Researcher: This site mixes greasy side chains with charged and polar ones across helices and loops, so a binder has to cover the former without leaving the latter buried and unpaired. The target is an SCP-2 sterol transfer family protein from a Myxococcales bacterium, possibly a single domain of it, and the binder is a nanobody, numbered sequentially.

Target: MMTSQTNAREFFERQLVQRITPEWLASVEGSVFQFHITGEAGGSWIVDMRKTSEWVSEGEDEAADCTIGLSEDDLVLIVDGQLNPNMAYMLGKLRITGNIGLSLKIPPLLAG

Starting nanobody: EVQLVESGGGLVQAGGSLRLSCVASGITISNNLMAWYRQPPGNERDWVATIHGSKTYYADSVKGRFTVSRDNAKNTLYLQMNSLEPEDTATYYCFDFANRIWGQGTLVTVSS

Computed backbone of the complex, before any changes:
Amino acid sequence: MMTSQTNAREFFERQLVQRITPEWLASVEGSVFQFHITGEAGGSWIVDMRKTSEWVSEGEDEAADCTIGLSEDDLVLIVDGQLNPNMAYMLGKLRITGNIGLSLKIPPLLAG
Amino acid sequence: EVQLVESGGGLVQAGGSLRLSCVASGITISNNLMAWYRQPPGNERDWVATIHGSKTYYADSVKGRFTVSRDNAKNTLYLQMNSLEPEDTATYYCFDFANRIWGQGTLVTVSS
Repeated sequence: MMTSQTNAREFFERQLVQRITPEWLASVEGSVFQFHITGEAGGSWIVDMRKTSEWVSEGEDEAADCTIGLSEDDLVLIVDGQLNPNMAYMLGKLRITGNIGLSLKIPPLLAG
Repeated sequence: EVQLVESGGGLVQAGGSLRLSCVASGITISNNLMAWYRQPPGNERDWVATIHGSKTYYADSVKGRFTVSRDNAKNTLYLQMNSLEPEDTATYYCFDFANRIWGQGTLVTVSS
């Protein structure tokens, strides 16, 4: 069966927005998240919840409220449901720094 | 003032069809990320369908039976519900992610 390619770019440019619920959106309004995805196909993405649309862009923002790091391989495993994001966090595979309240919002976003 | 107003709900027998409308005023919803949610009696609000630009996405429970669409000229989001089942009984809400607003809801009751 042919399936959509899952990689960091596909996740940030298409899938992430589909995972945002009204409740999640309200809980992080005004916040800026920085993602750093390691690996050859990785990159850096900003999720800027201060905006009304086009929240996700490629780039870096040193003033982000919360910074998230993980490998592309781990990102794919989490998105595909093969690695629990809370477990990934406890194992150090999903590294989150910055505002503690916002850090609790990342695992639900990644799992969908 | 900005609002979303749902309509088209009512009582329908199982196997029947309804078309829900969500009319926006005070904003333009063209191409916005928008979704339909439903809240069955005594239960939490569940995702039903999402539209973003021309792309549509559906919960497994409604796939093949429900169709979300948008008429930009009428500033209206629609949900066509076919082959209705008693478990589709719920209050249906539309949500606009760009403007972060809910409609007031429209009740759908599907009798056996």

Modeller: All the structures and changes in binding here are computed predictions, unconfirmed by measurement. Each mutant is compared with the current lead, initially this design, whose CDR3 and framework residues Tyr37 and Trp102 gather around target Pro22.

Researcher: What does Y57N/R100Y do?

Modeller: The modelled interface deteriorates sharply. Binder Tyr57, in CDR2, hydrogen-bonds to and rests against target Gln18. Arg100, in CDR3, lies along target Leu25, forms a salt bridge with Glu29 and hydrogen-bonds to the Met49 and Lys51 backbones. The mutant has no reliable placement, perhaps from losing both a ring and a charge.

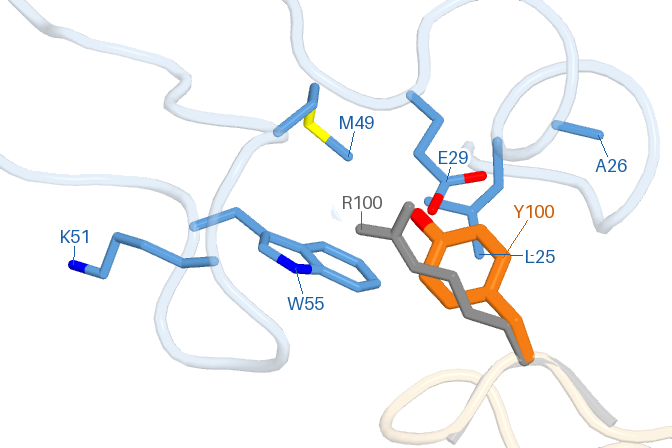
R100Y laid onto the earlier pose near target Leu25 and Glu29, with the old side chain gray, the new orange and target residues blue. In every panel, a dashed line is a polar contact in that particular model; some don't hold up in repeat predictions, and the text doesn't count them.

Researcher: And H52F/R100W?

Modeller: Again the modelled interface deteriorates greatly, leaving the pose uncertain. Binder His52, in CDR2, only grazes target Val17. Phenylalanine adds bulk there and tryptophan cannot form the Glu29 salt bridge, so either could be responsible.

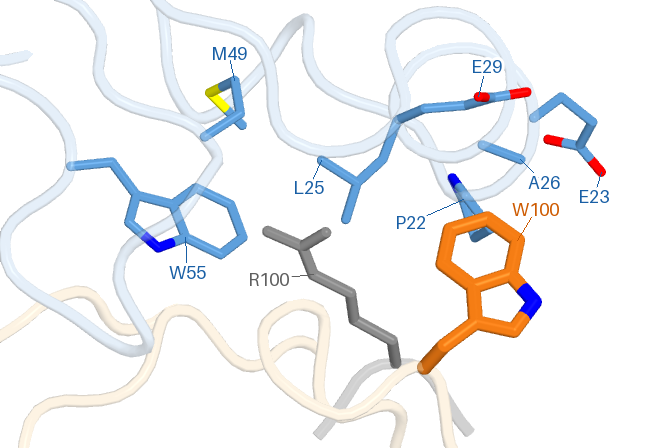
R100W with target Pro22, Leu25, Ala26 and Glu29.

Researcher: How does F95W/A98D fare?

Modeller: It brings a large deterioration in the model, with no dependable pose. In CDR3, Phe95 sits against target Pro22 and Leu25, while Ala98 just brushes Thr52. The larger ring may crowd that surface, or aspartate may lack a partner.

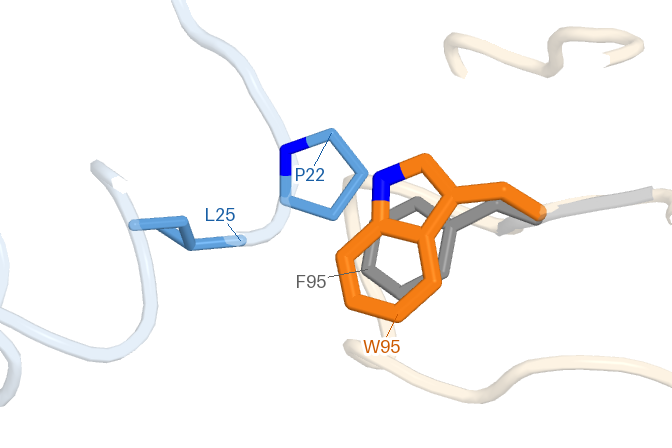
F95W laid onto the earlier pose beside target Pro22 and Leu25.

Researcher: What about F95W/A98R?

Modeller: The modelled interface deteriorates heavily here too, and the placement is unresolved. Opposite charges at binder position 98 give the same result, which casts suspicion on the shared tryptophan, though both might simply be too large to replace alanine.

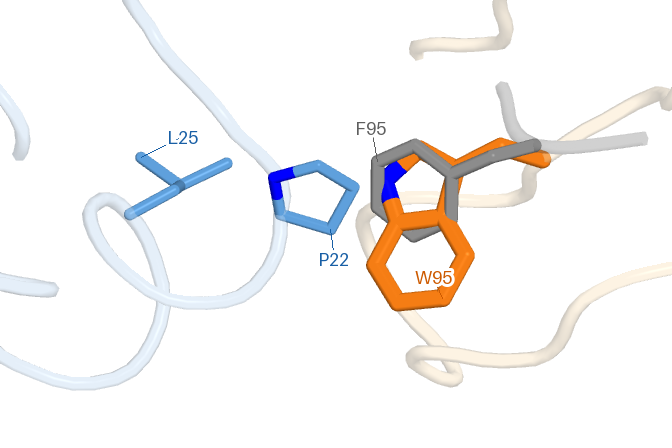
F95W with target Pro22 and Leu25.

Researcher: What happens with Y57L/R100L?

Modeller: There is a steep deterioration, and no convincing modelled complex. Leucines offer greasy surface, but their side chains cannot hydrogen-bond to target Gln18 or pair with Glu29, which may be the cost.

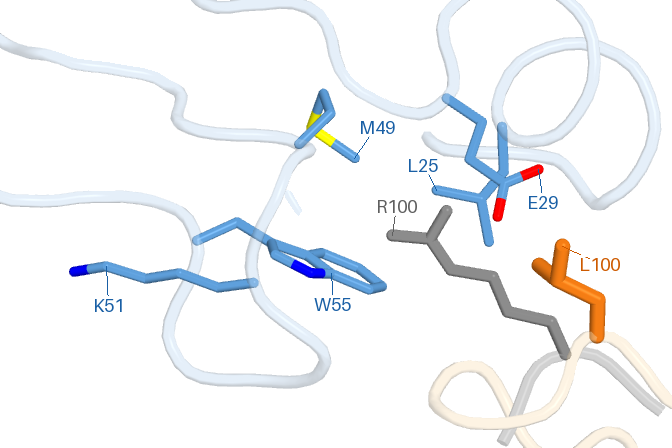
R100L among target Leu25, Glu29, Met49 and Lys51.

Researcher: And F97L alone?

Modeller: The modelled interface deteriorates severely. Phe97, in CDR3, spans target Ile20, Thr21, Pro22 and Trp55, and with leucine the pose becomes uncertain. Since this is the only replacement, I infer that hydrophobicity is insufficient and the broad, flat ring matters.

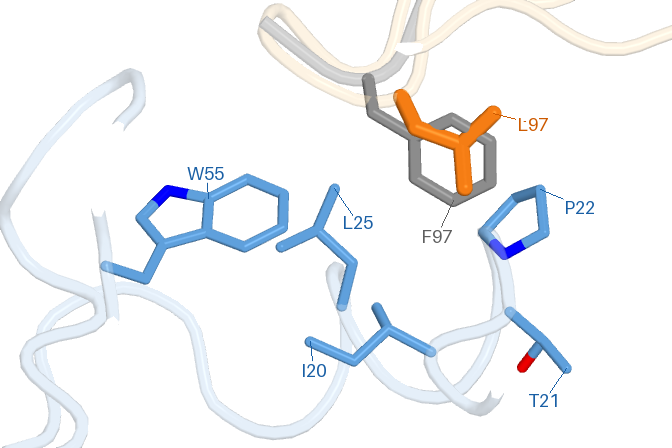
F97L laid onto the earlier pose among target Ile20, Thr21, Pro22 and Trp55.

Researcher: Where does L33G/Y57K leave us?

Modeller: With a greatly deteriorated modelled interface and no trustworthy pose. Leu33, in CDR1, covers target Val17 and Trp55. Glycine removes that cover, while lysine puts a flexible charge in place of the ring beside Gln18. Their effects cannot be separated.

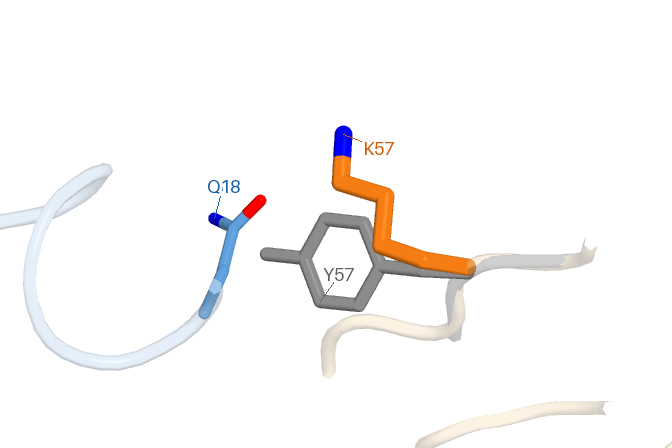
Y57K laid onto the earlier pose beside target Gln18.

Researcher: How about L33I/A98Y?

Modeller: The predicted deterioration is large, and the binder finds no settled position. Isoleucine branches nearer the backbone than leucine and may fit target Val17 and Trp55 differently. Alternatively, tyrosine may be too bulky beside Thr52.

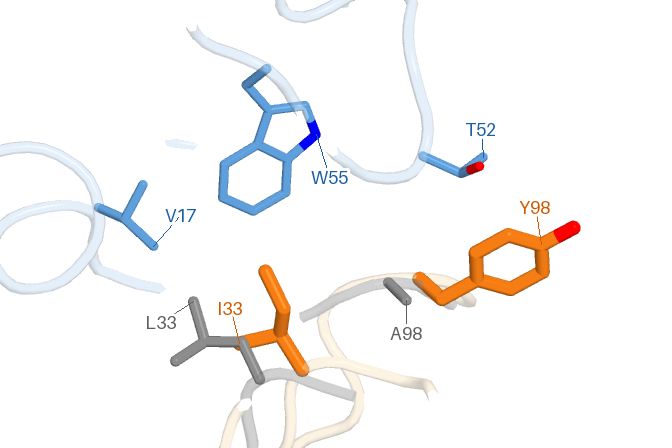
L33I/A98Y with target Val17, Thr52 and Trp55.

Researcher: What comes of F97I/R100W?

Modeller: The modelled interface deteriorates drastically, without a credible pose. The binder gives up both the ring against target Pro22 and Trp55 and the charge facing Glu29. That agrees with F97L, without isolating either replacement.

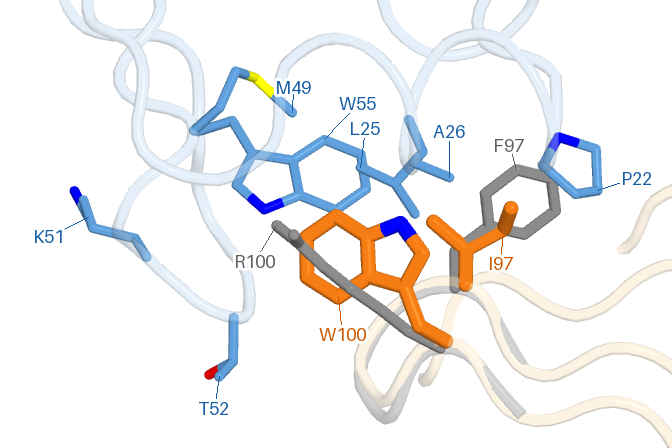
F97I/R100W laid onto the earlier pose near target Pro22, Leu25 and Trp55.

Researcher: And L33P/F97R?

Modeller: A major deterioration is predicted, with the placement in doubt. Proline constrains the CDR1 backbone and arginine brings charge to a largely nonpolar patch. Both original residues touch target Trp55, so it may lose cover from both.

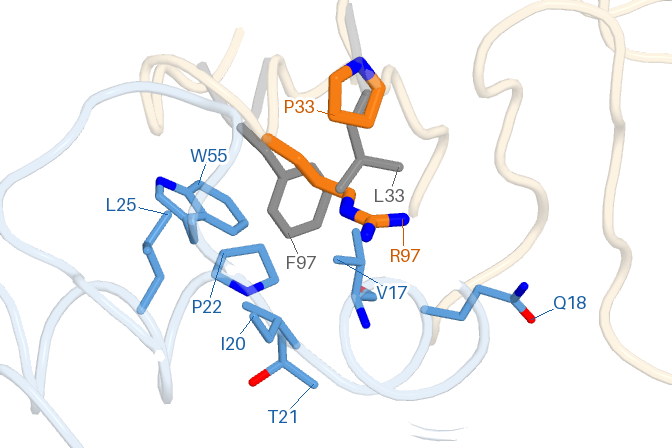
L33P/F97R laid onto the earlier pose near target Val17, Pro22 and Trp55.

Researcher: What is the result for Y57S/F95I?

Modeller: The modelled interface deteriorates a great deal and yields no reliable geometry. Serine may be too short to reach target Gln18, and isoleucine may not reproduce phenylalanine's fit against Pro22 and Leu25.

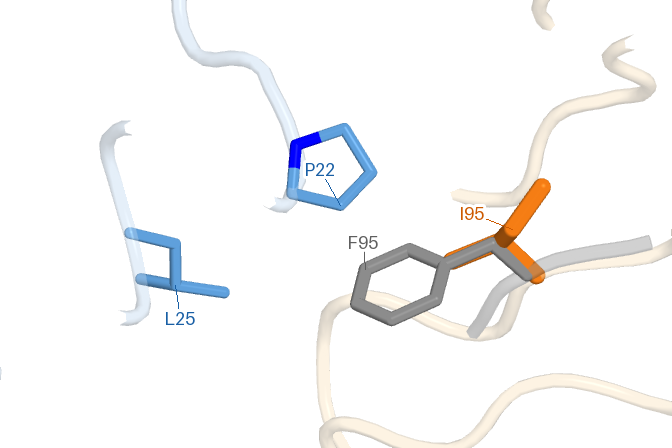
F95I laid onto the earlier pose beside target Pro22 and Leu25.

Researcher: How does Y57D/R100K compare?

Modeller: It deteriorates badly in the model, with no clear pose. Lysine retains the charge facing target Glu29 but lacks arginine's spread of hydrogen-bond donors. Aspartate also removes the ring beside Gln18, so lysine alone cannot be blamed.

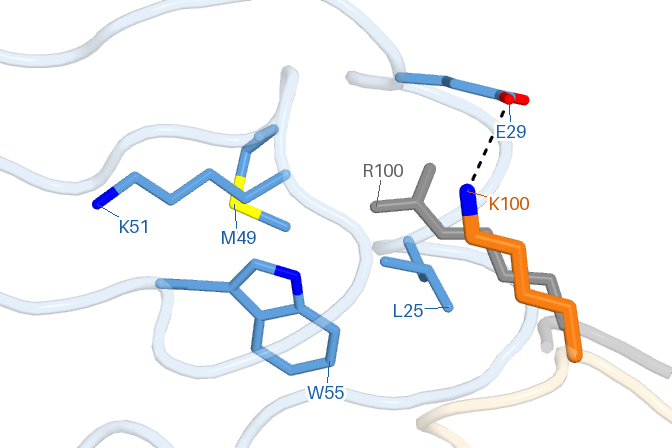
R100K among target Leu25, Glu29, Met49 and Lys51.

Researcher: What about L33M/H52L?

Modeller: The modelled interface improves, and this becomes the current lead. Binder Met33 keeps contact with target Trp55 but loses Val17, while Leu52 skims Val17 as histidine did. Methionine's flexibility might help, but the contacts do not explain the gain or assign it to either replacement.

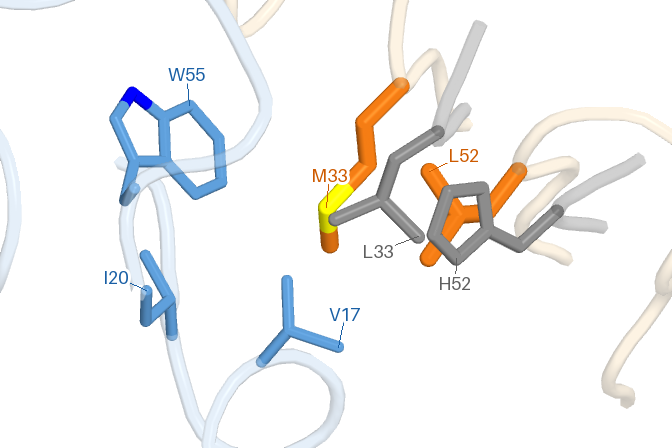
L33M/H52L with target Val17, Ile20 and Trp55.

Researcher: And L52G on that background?

Modeller: This improves the modelled interface and is carried forward. The pose shifts, leaving binder Gly52 in faint contact with target Ser53 and Glu54. Binder Met33 now touches Ser53 and forms a backbone-to-backbone hydrogen bond with Thr52, and binder Asn31 gains a backbone hydrogen bond to Ser53.

In exchange, Tyr57 no longer rests against target Gln18, Phe95 leaves Leu25, and Arg100 loses its bond to Met49. Removing the side chain plausibly lets CDR1 settle against the target loop.

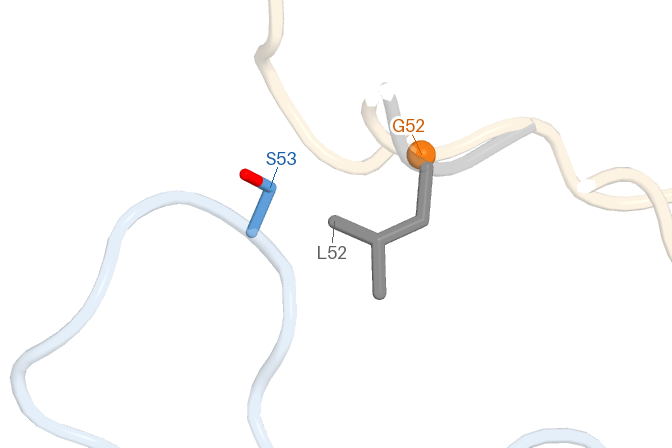
L52G near target Ser53, with the old binder laid onto the new pose.

Researcher: What does M33W/R100L do?

Modeller: The modelled interface deteriorates sharply, and the pose becomes unreliable. In the current lead, Met33 fits against target Val17, Ser53 and Trp55, where tryptophan may be too large. Arg100 here just lies against Leu25, so a lost salt bridge is not an evident explanation.

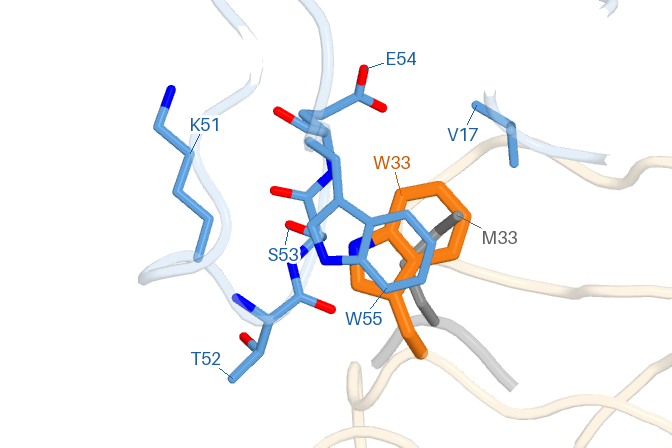
M33W among target Val17, Thr52, Ser53 and Trp55.

Researcher: And F95L alone?

Modeller: The modelled interface deteriorates, though less drastically. Leucine still touches target Pro22, and binder Gly53 gains a backbone hydrogen bond to Glu54. However, Asn31 loses its bond to target Ser53, Phe97 leaves Ile20, and Arg100 leaves Leu25. The ring at 95 seems to help position the other contacts.

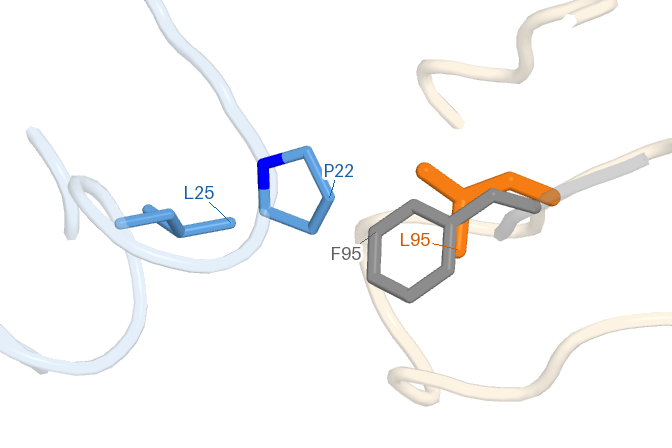
F95L beside target Pro22 and Leu25.

Researcher: How does N32I/F95M turn out?

Modeller: The modelled deterioration is large, with no dependable placement. Asn32, in CDR1, lies at the fringe of target Thr52 and Ser53. Isoleucine may disturb that polar loop contact, while methionine removes the ring against Pro22.

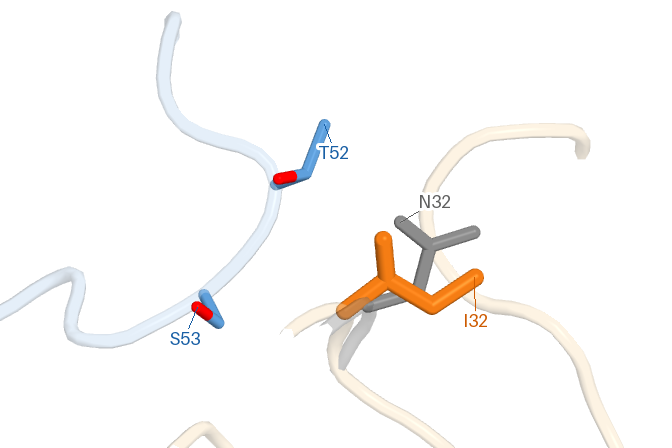
N32I near target Thr52 and Ser53.

Researcher: What about M33F/R100Y?

Modeller: The modelled interface deteriorates greatly. Binder Phe33 retains methionine's contacts and adds target Glu54. Tyr100 trades Leu25 for Pro22 and Ala26, hydrogen-bonding to the Pro22 backbone. Binder Lys63 also no longer sits near the like-charged target Arg14. These changes look favorable and do not explain the outcome, a warning against judging by contacts alone.

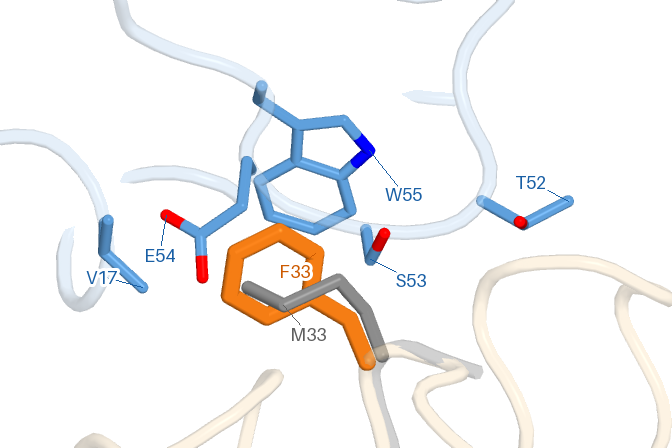
M33F among target Val17, Thr52, Ser53, Glu54 and Trp55.

Researcher: And N31T/Y57W?

Modeller: Here the modelled interface improves, giving a new current lead. Binder Tyr57 rested against target Val17, whereas tryptophan spans Arg14, Val17 and Gln18 and hydrogen-bonds to the Arg14 backbone. Thr31, in CDR1, gives up the bond to Ser53 and only brushes that loop. The unfavorable approach of binder Lys63 to Arg14 also disappears. Tryptophan's broad ring and hydrogen-bond donor offer a plausible explanation, but neither replacement is isolated.

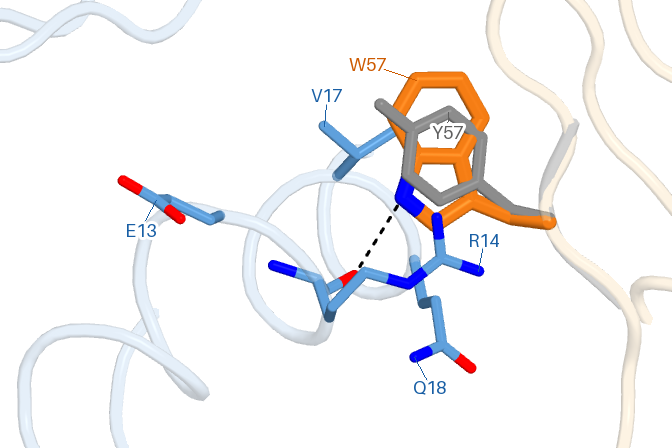
Y57W with target Glu13, Arg14, Val17 and Gln18.

Researcher: Which design is best overall?

Modeller: That one, carrying N31T/L33M/H52G/Y57W relative to the start. Its modelled interface is greatly improved and confidently placed.

Final nanobody: EVQLVESGGGLVQAGGSLRLSCVASGITISTNMMAWYRQPPGNERDWVATIGGSKTWYADSVKGRFTVSRDNAKNTLYLQMNSLEPEDTATYYCFDFANRIWGQGTLVTVSS

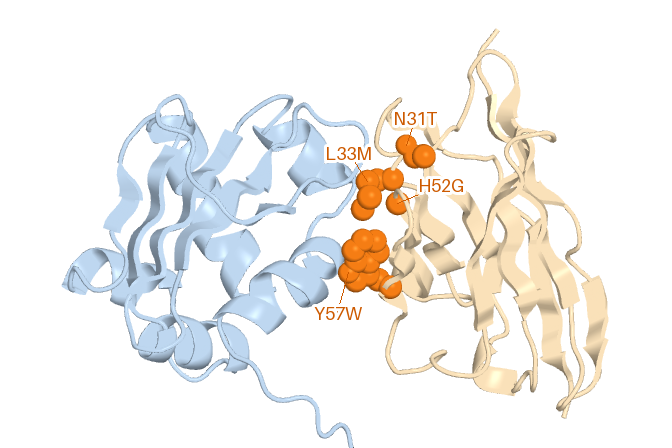
The final complex, with the target pale blue, the binder pale orange and side chains differing from the start as orange spheres.

Researcher: What does this target want from a binder?

Modeller: The predictions favor an aromatic cluster around target Pro22, made of binder Tyr37, Phe95, Phe97 and Trp102, with Phe97 also reaching Ile20, Leu25 and Trp55. They favor flexible Met33 against target Ser53 and Trp55, its backbone bonded to Thr52, and glycine at binder position 52, apparently to make room. A large aromatic donor at 57 suits the target helix bearing Arg14, Val17 and Gln18, where binder Trp47 and Thr56 also make contact.

They also support keeping small Ala98 against target Thr52 and Arg100 against Leu25 and Glu29, where the final design has a salt bridge, although neither position is varied alone. The clearest thing to avoid is leucine in place of either CDR3 phenylalanine. On the weaker evidence of paired replacements, avoid other substitutes for those rings, aromatics at 33, nonaromatic residues at 57, and bulk or charge at 98.